# Side-chain edits to an antibody against a Bowmanella Hpt domain

A helical surface that mixes charged, small polar and nonpolar side chains poses a difficult chemical problem: a binder must cover the nonpolar patches without depriving neighbouring polar groups of partners. Such a site was presented here by an Hpt domain-containing protein from Bowmanella, and the binder was an antibody Fv. All structures and binding outcomes described below were computed, and none was measured.

Target sequence: MAIDLSKLSRHVGDISSEDEQDLLSTFHSGLILRHQDVVNAVKQRDWQRLKTLTHSLKSSSLYYGAKQLHLCCEQGEQLAGARQLDLDVIQDWLVSFTKHSQAAQHALAEALAQLEAGHDRT

Starting design: VH: EVKLVESGGGLVQPGGSLKLSCATSGFTFSKNYMYWVRQNSEKRLEWVAFISSRGDRTFYADIVKGRFTISRDNAKNTLYLQMSRLKSEDTAMYYCTRRELGFDPDKPAPFAFADWGQGTLVTVSA VL: DIQMTQTTSSLSASLGDRVTISCRASQDIDDFLNWYQQKPDGTVKLLIFYADYLQSGVPSRFSGSGSGTDYSLTISNLEQEDIATYFCQQEDNNKFTFGGGTKLEIL

Folding the sequences together gives this model.
Amino acid sequence: MAIDLSKLSRHVGDISSEDEQDLLSTFHSGLILRHQDVVNAVKQRDWQRLKTLTHSLKSSSLYYGAKQLHLCCEQGEQLAGARQLDLDVIQDWLVSFTKHSQAAQHALAEALAQLEAGHDRT
Amino acid sequence: EVKLVESGGGLVQPGGSLKLSCATSGFTFSKNYMYWVRQNSEKRLEWVAFISSRGDRTFYADIVKGRFTISRDNAKNTLYLQMSRLKSEDTAMYYCTRRELGFDPDKPAPFAFADWGQGTLVTVSA
Amino acid sequence: DIQMTQTTSSLSASLGDRVTISCRASQDIDDFLNWYQQKPDGTVKLLIFYADYLQSGVPSRFSGSGSGTDYSLTISNLEQEDIATYFCQQEDNNKFTFGGGTKLEIL
């Protein structure tokens, strides 16, 4: 499961579906943007930027219940902060990151569509 | 720079009323969940009340339910706590705290009580 | 409701020491555990969230650990500014419970 929204509820409690929609849409839009920034940081070998990006995504993915993306970001942060970087390892990591980020993005889009359908019933 | 400034504390008799304010700046107030947390004379911290970013959901600790009302004015970036039927047990330093609701690419995910004010003292005494 | 226990109410240690502050929950809280520092002047800051994530701007000598019901805050290489009271706090479904605090004094 790319996203476990029960983890989000444990942080924010009982919230309105409008607040839930705002939270999910903000993370979805932010993840799309940050994914491209991660790709660009690797291309440009900007390891400090990669460390900052993965640090931020590590925390937000955990709060939103994207466990696999969270673990991937934890690994990426460690790799970006290493004294000696192995570019082959970073490229393999980027493949894994892309897989988990895209899975999370898809799950967020589905969750948002379900919230919008429930909201529109009235 | 995030700032949270509480005011409105003071000395009040049992059964009295008091309204606390928390003026905020340095963050998007309307995208933040807001909280009151109090610390009694024994230094114990207690969560008191919660209000959602739009003000449409509120939740209270059982010991204040029915006596306290949390509210917010997003146009003025200000949080409020209306306290009524005050008891000696309500004597505490009252802190205003926040959780950011949205995702910011350059910051970690939202935290329960990321920023705290300096507090305002409420004393309930005969 | 979940009870949070910090059995040690006060600790004394020397500059440069490593100290560990414990926190126990009455039931499994799934790592939804935060740590706060309260300075003697009353100022409160978030140190650690989700058991082991360091808040931005907090020195790396602070670290969190634990899972389930048992959690710890570790401070390595104590400095004078670490004189404070440390509180754990669980978050679950918009309900928040704090431990009783552990006051740290430096000899």

The prefixes H: and L: mark the antibody's heavy and light chains, and unprefixed residues belong to the target. Numbering is sequential along each chain. Each round edited the template, the best design up to that point.

## Round 1: valine in place of H:Phe103, serine in place of L:Tyr53

With valine in place of H:Phe103 and serine in place of L:Tyr53, the design was about as good a predicted binder as the start, which remained the template. In CDR-H3, the phenylalanine had rested against Thr26, Phe27, Gly30 and Ser60, whereas valine only grazed Thr26, Phe27 and Tyr64. In CDR-L2, packing against Lys58 gave way to a hydrogen bond with Ser59. That bond may have offset the lost packing, although the edits were not separated.

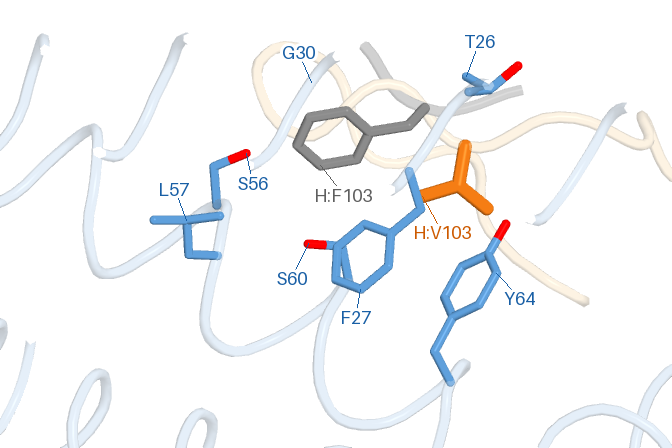
Valine (orange) in place of H:Phe103 (gray), with target residues including Thr26, Phe27, Gly30, Ser60 and Tyr64 in blue. Only one of the repeated predictions is pictured each time, with dashes for its possible hydrogen bonds; the text follows the consensus of the predictions, so the two can differ.

## Round 2: asparagine in place of H:Tyr33, glutamate in place of H:Asp104

Asparagine in place of H:Tyr33 and glutamate in place of H:Asp104 gave a far poorer predicted binder, and both were discarded. The CDR-H1 tyrosine had covered Val12 and Ile15, while the CDR-H3 aspartate had no persistent contact. The variant could not be placed reliably on the target. Losing nonpolar bulk beside aliphatic residues was a plausible cause, but a disturbance of CDR-H3 could not be excluded.

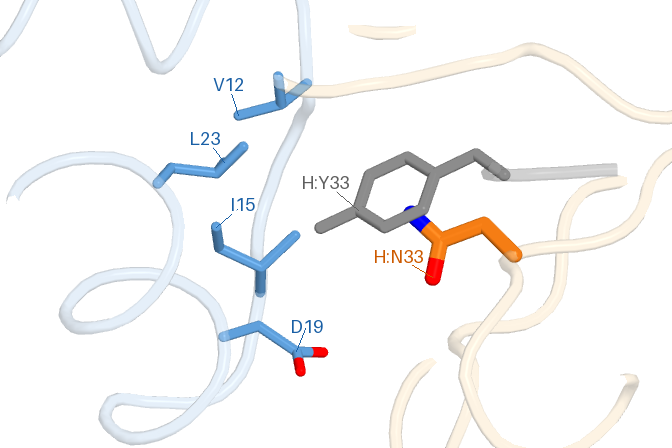
Asparagine in place of H:Tyr33, beside target Val12, Ile15, Asp19 and Leu23.

## Round 3: aspartate in place of H:Glu100, glutamate in place of L:Gln55

Aspartate in place of H:Glu100 and glutamate in place of L:Gln55 left predicted binding essentially unchanged, and the template stood. These positions, in CDR-H3 and CDR-L2 respectively, made no lasting contact before or after, which probably explained their tolerance of a shorter acid and an added charge.

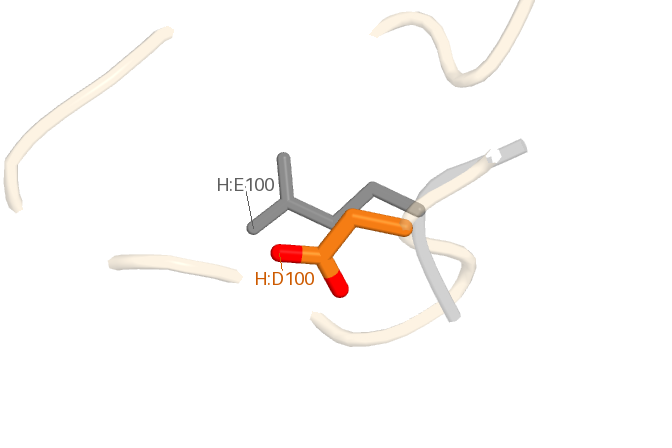
Aspartate in place of H:Glu100, with no target residue near enough to show.

## Round 4: arginine in place of H:Lys107, isoleucine in place of H:Ala109

Arginine in place of H:Lys107 and isoleucine in place of H:Ala109 produced a better predicted binder, which became the template. Within CDR-H3, the lysine had only brushed Ser56, whereas the arginine residue formed a backbone hydrogen bond to it. Alanine's faint contact with Ser59 became a faint isoleucine contact with Tyr63.

Nearby, H:Asp104 gained a backbone hydrogen bond to Ser56, H:Pro108 settled against His55, and H:Asp106 lost its salt bridge with Arg34. This suggested that the loop had reseated along the helix, an effect attributable only to the pair.

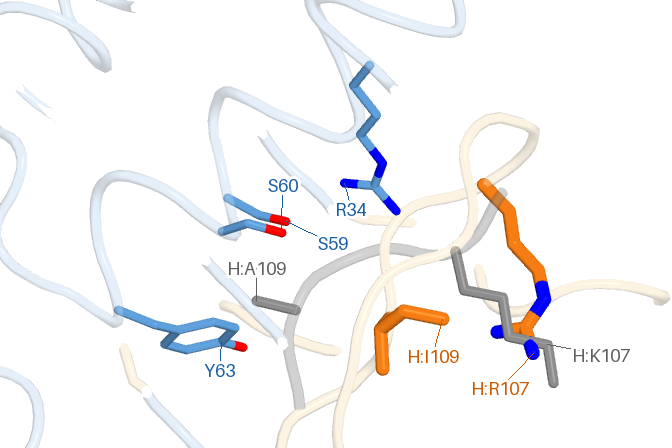
Arginine in place of H:Lys107 and isoleucine in place of H:Ala109, with target Arg34, Ser59, Ser60 and Tyr63.

## Round 5: glutamate in place of H:Asp106, isoleucine in place of H:Phe111

The variant with glutamate in place of H:Asp106 and isoleucine in place of H:Phe111 was a much poorer predicted binder and was dropped. In the template's CDR-H3, the aspartate paired with Arg49, and the phenylalanine lay against Leu8, His11 and Tyr63. No dependable complex emerged after editing. Because glutamate preserved the charge, suspicion fell mainly on exchanging a flat ring for a branched chain among aromatic neighbours, though either edit could have contributed.

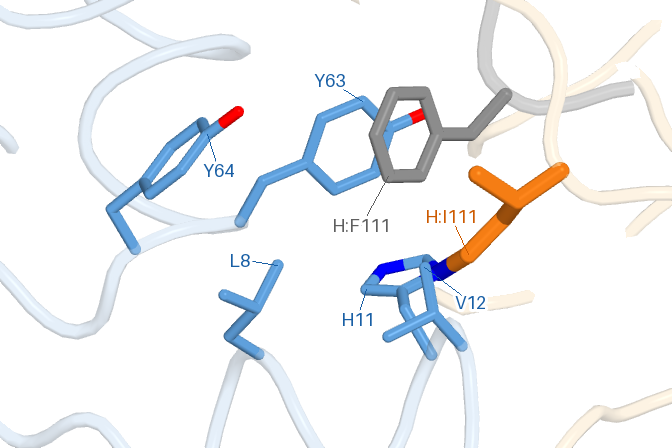
Isoleucine in place of H:Phe111, among target Leu8, His11, Val12, Tyr63 and Tyr64.

## Round 6: valine in place of H:Pro108

Valine in place of H:Pro108 made neither a better nor a poorer predicted binder and was not retained. The CDR-H3 proline had contacted His55 and Ser59, while valine leaned on Ser56. H:Asp104 lost its backbone bond to Ser56, but H:Pro105 gained one to Arg34, H:Arg54 paired with Glu18, and H:Leu101 reached Val12. These changes apparently balanced out.

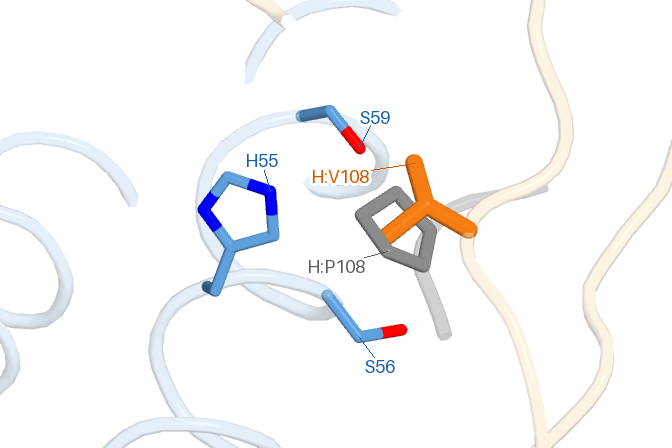
Valine in place of H:Pro108, next to target His55, Ser56 and Ser59.

## Round 7: arginine in place of H:Lys31, tryptophan in place of H:Asp106

Arginine in place of H:Lys31 and tryptophan in place of H:Asp106 yielded a comparable predicted binder, leaving the template as it was. Neither basic residue in CDR-H1 engaged the target consistently. In CDR-H3, tryptophan traded the Arg49 salt bridge for packing against Thr52, suggesting that this ion pair was replaceable.

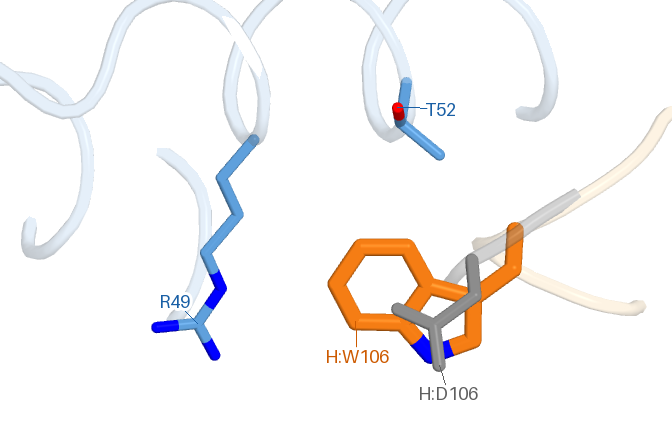
Tryptophan in place of H:Asp106, near target Arg49 and Thr52.

## Round 8: glutamate in place of H:Ile109, asparagine in place of L:Phe32

With glutamate in place of H:Ile109 and asparagine in place of L:Phe32, the design became a far poorer predicted binder and was set aside. The isoleucine had skimmed Tyr63, and the CDR-L1 phenylalanine had lain against Arg10 and His11. The variant's binding geometry was too uncertain to assign contacts. Aromatic rings pack well against guanidinium and imidazole groups, so removing the ring may have been costly, as may partly burying a new carboxylate.

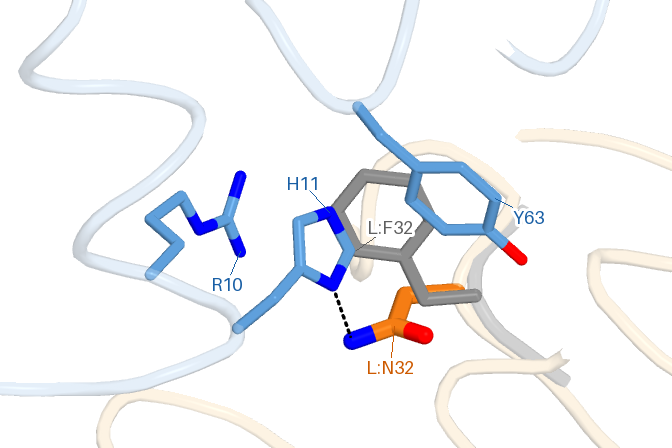
Asparagine in place of L:Phe32, with target Arg10, His11 and Tyr63.

## Round 9: glycine in place of H:Pro110

Glycine in place of H:Pro110 gave a better predicted binder and was carried forward. The CDR-H3 proline had lacked a stable contact, and glycine touched Tyr63 only lightly. Farther away, H:Tyr33 gained packing against Asp19, and H:Arg54 exchanged a salt bridge with Asp22 for one with Glu18. The local contact hardly explained the gain; releasing proline's backbone constraint perhaps allowed a better overall fit.

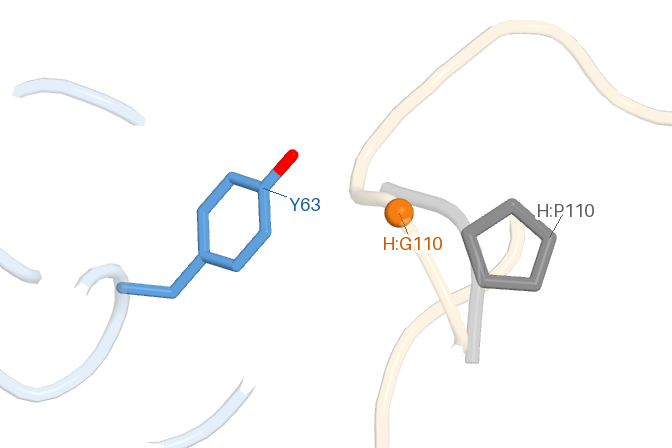
Glycine in place of H:Pro110, beside target Tyr63.

## Round 10: lysine in place of H:Pro105, serine in place of H:Arg107

Lysine in place of H:Pro105, combined with serine in place of H:Arg107, made a much poorer predicted binder, so the template was kept. In its CDR-H3, the proline rested on Arg34, while the arginine now only grazed Ser56. Modelling gave the variant no trustworthy placement. Lysine may have been repelled by Arg34, or either edit may have altered the loop's shape.

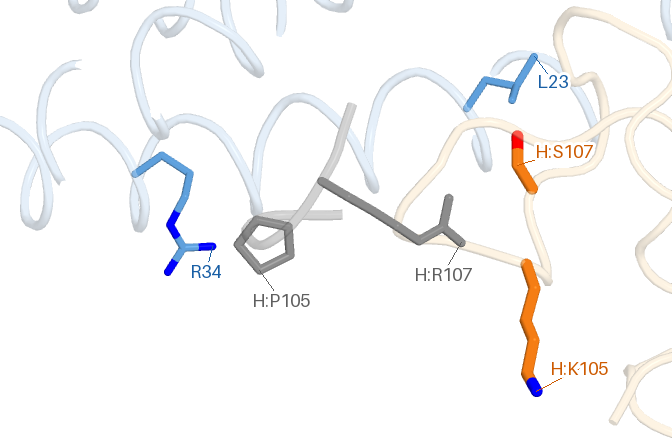
Lysine in place of H:Pro105 and serine in place of H:Arg107, overlaid on the earlier design's pose, with target Leu23 and Arg34.

## Round 11: phenylalanine in place of both H:Leu101 and L:Tyr53

The design with phenylalanine in place of both H:Leu101 and L:Tyr53 was a better predicted binder and became the template. In CDR-H3, the larger side chain kept leucine's contact with Val12 and added Leu23. In CDR-L2, tyrosine had hydrogen-bonded to the backbone of His55 and Ser59 and packed against both residues and Lys58. Phenylalanine gave up those bonds and lay across Lys58, Ser59 and Leu62.

Elsewhere, L:Asp30 paired with Lys7, L:Phe49 met Tyr63, and L:Tyr50 met His11. Packing was lost between H:Phe103 and Phe27, H:Phe111 and His11, and L:Phe32 and Tyr63. Covering the target's leucines plausibly helped, but neither edit could be credited alone.

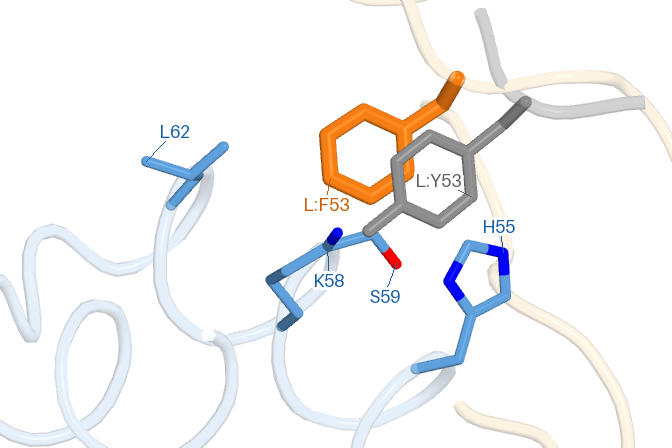
Phenylalanine in place of L:Tyr53, with target His55, Lys58, Ser59 and Leu62.

## Round 12: glycine in place of H:Arg54, tyrosine in place of L:Phe49

Glycine in place of H:Arg54 and tyrosine in place of L:Phe49 resulted in a far poorer predicted binder, and neither was kept. The CDR-H2 arginine had lain along Glu18 and formed salt bridges with Asp19 and Asp22, all of which glycine forfeited. In the light-chain framework, packing against Tyr63 dwindled to glancing contacts with Ser59 and Tyr63. L:Tyr50 also lost His11, although H:Phe103 regained Phe27. Leaving the acidic patch without its counter-charge was a likely cause, possibly compounded by the added hydroxyl.

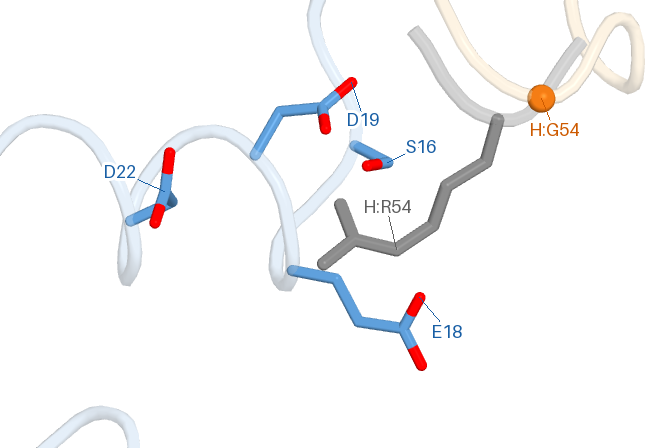
Glycine in place of H:Arg54, with target Ser16, Glu18, Asp19 and Asp22.

## Round 13: histidine in place of H:Arg57, threonine in place of H:Arg107

Histidine in place of H:Arg57 and threonine in place of H:Arg107 gave a poorer predicted binder, which was not adopted. In CDR-H2, histidine preserved arginine's contact with Ser16 but lost Ile15. In CDR-H3, the backbone bond to Ser56 faded to a slight touch. H:Phe103 regained Phe27 and H:Ile109 formed a backbone bond to Ser59, while L:Tyr50 lost His11. Both edits removed long, positively charged side chains, and either loss might have mattered.

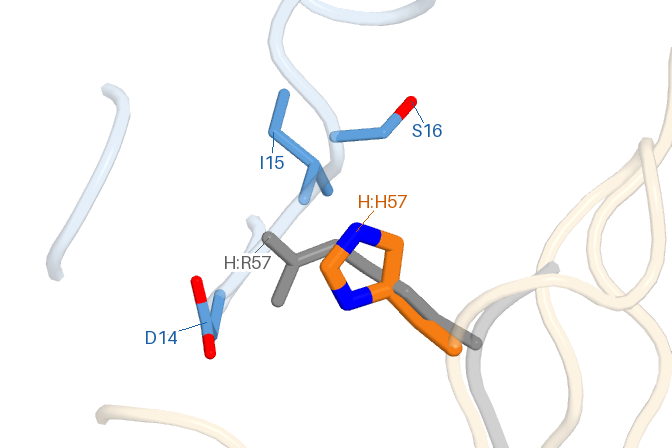
Histidine in place of H:Arg57, near target Asp14, Ile15 and Ser16.

## Round 14: isoleucine in place of H:Tyr33, lysine in place of H:Arg57

With isoleucine in place of H:Tyr33 and lysine in place of H:Arg57, the design was a better predicted binder, and both edits were retained. Isoleucine kept tyrosine's packing against Asp19 but lost the hydrogen bond to it and the contact with Ile15. Lysine likewise released Ile15 and stayed against Ser16. Meanwhile, backbone hydrogen bonds formed from H:Ser53 to Asp19 and from H:Ile109 to Ser59. The edited residues' own contacts did not explain the gain; smaller side chains may have permitted closer seating while preserving nonpolar character and charge, respectively.

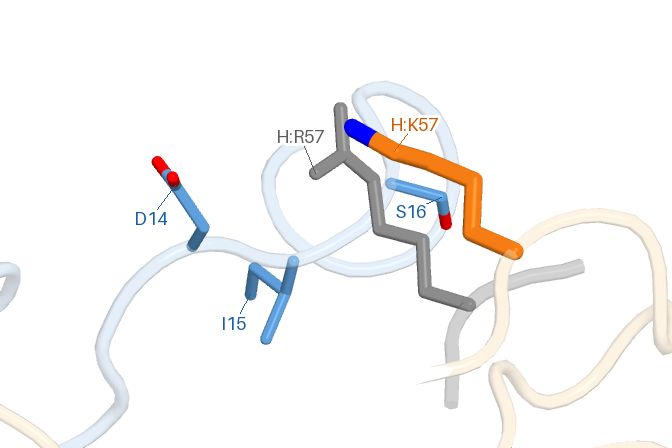
Lysine in place of H:Arg57, near target Asp14, Ile15 and Ser16.

## The resulting design

Round 14 supplied the best design, a far better predicted binder than the start. It carried H:Ile33, H:Lys57, H:Phe101, H:Arg107, H:Ile109, H:Gly110 and L:Phe53, and its interface was modelled with confidence.

Final sequence: VH: EVKLVESGGGLVQPGGSLKLSCATSGFTFSKNIMYWVRQNSEKRLEWVAFISSRGDKTFYADIVKGRFTISRDNAKNTLYLQMSRLKSEDTAMYYCTRREFGFDPDRPIGFAFADWGQGTLVTVSA VL: DIQMTQTTSSLSASLGDRVTISCRASQDIDDFLNWYQQKPDGTVKLLIFYADFLQSGVPSRFSGSGSGTDYSLTISNLEQEDIATYFCQQEDNNKFTFGGGTKLEIL

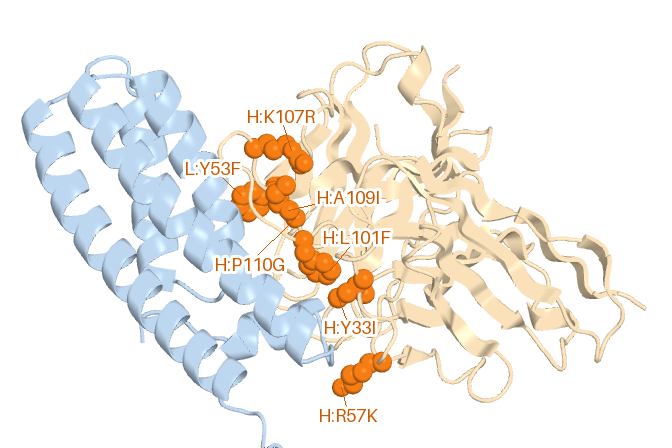
The final complex, with the target pale blue, the binder pale orange and side chains differing from the start as orange spheres.

## What the target wanted from a binder

The predictions favored a CDR-H3 that combined aromatic packing with backbone hydrogen bonds to Ser56, Ser59 and Tyr63. H:Phe101 covered Val12 and Leu23, and H:Phe111 sat among Leu8, Tyr63 and Tyr64. Glycine at H:110 was the only edit shown to help on its own.

Around this loop, the models favored complementary charges: H:Arg54 at the acidic patch near Glu18, and L:Asp30 and L:Asp92 at Arg10. The rings of L:Phe32 and L:Tyr50 met His11, and L:Phe53 reached Leu62. A sizeable hydrophobic residue appeared to suit H:33, and long basic residues H:57 and H:107, while H:103, H:106 and H:108 tolerated the replacements tried.

The predictions argued against small polar residues at H:33, H:107 or L:32, histidine at H:57, lysine at H:105, an acid at H:109, and removal of the H:54 charge or the H:111 ring. Each of these cautions came from paired edits and therefore remained an inference.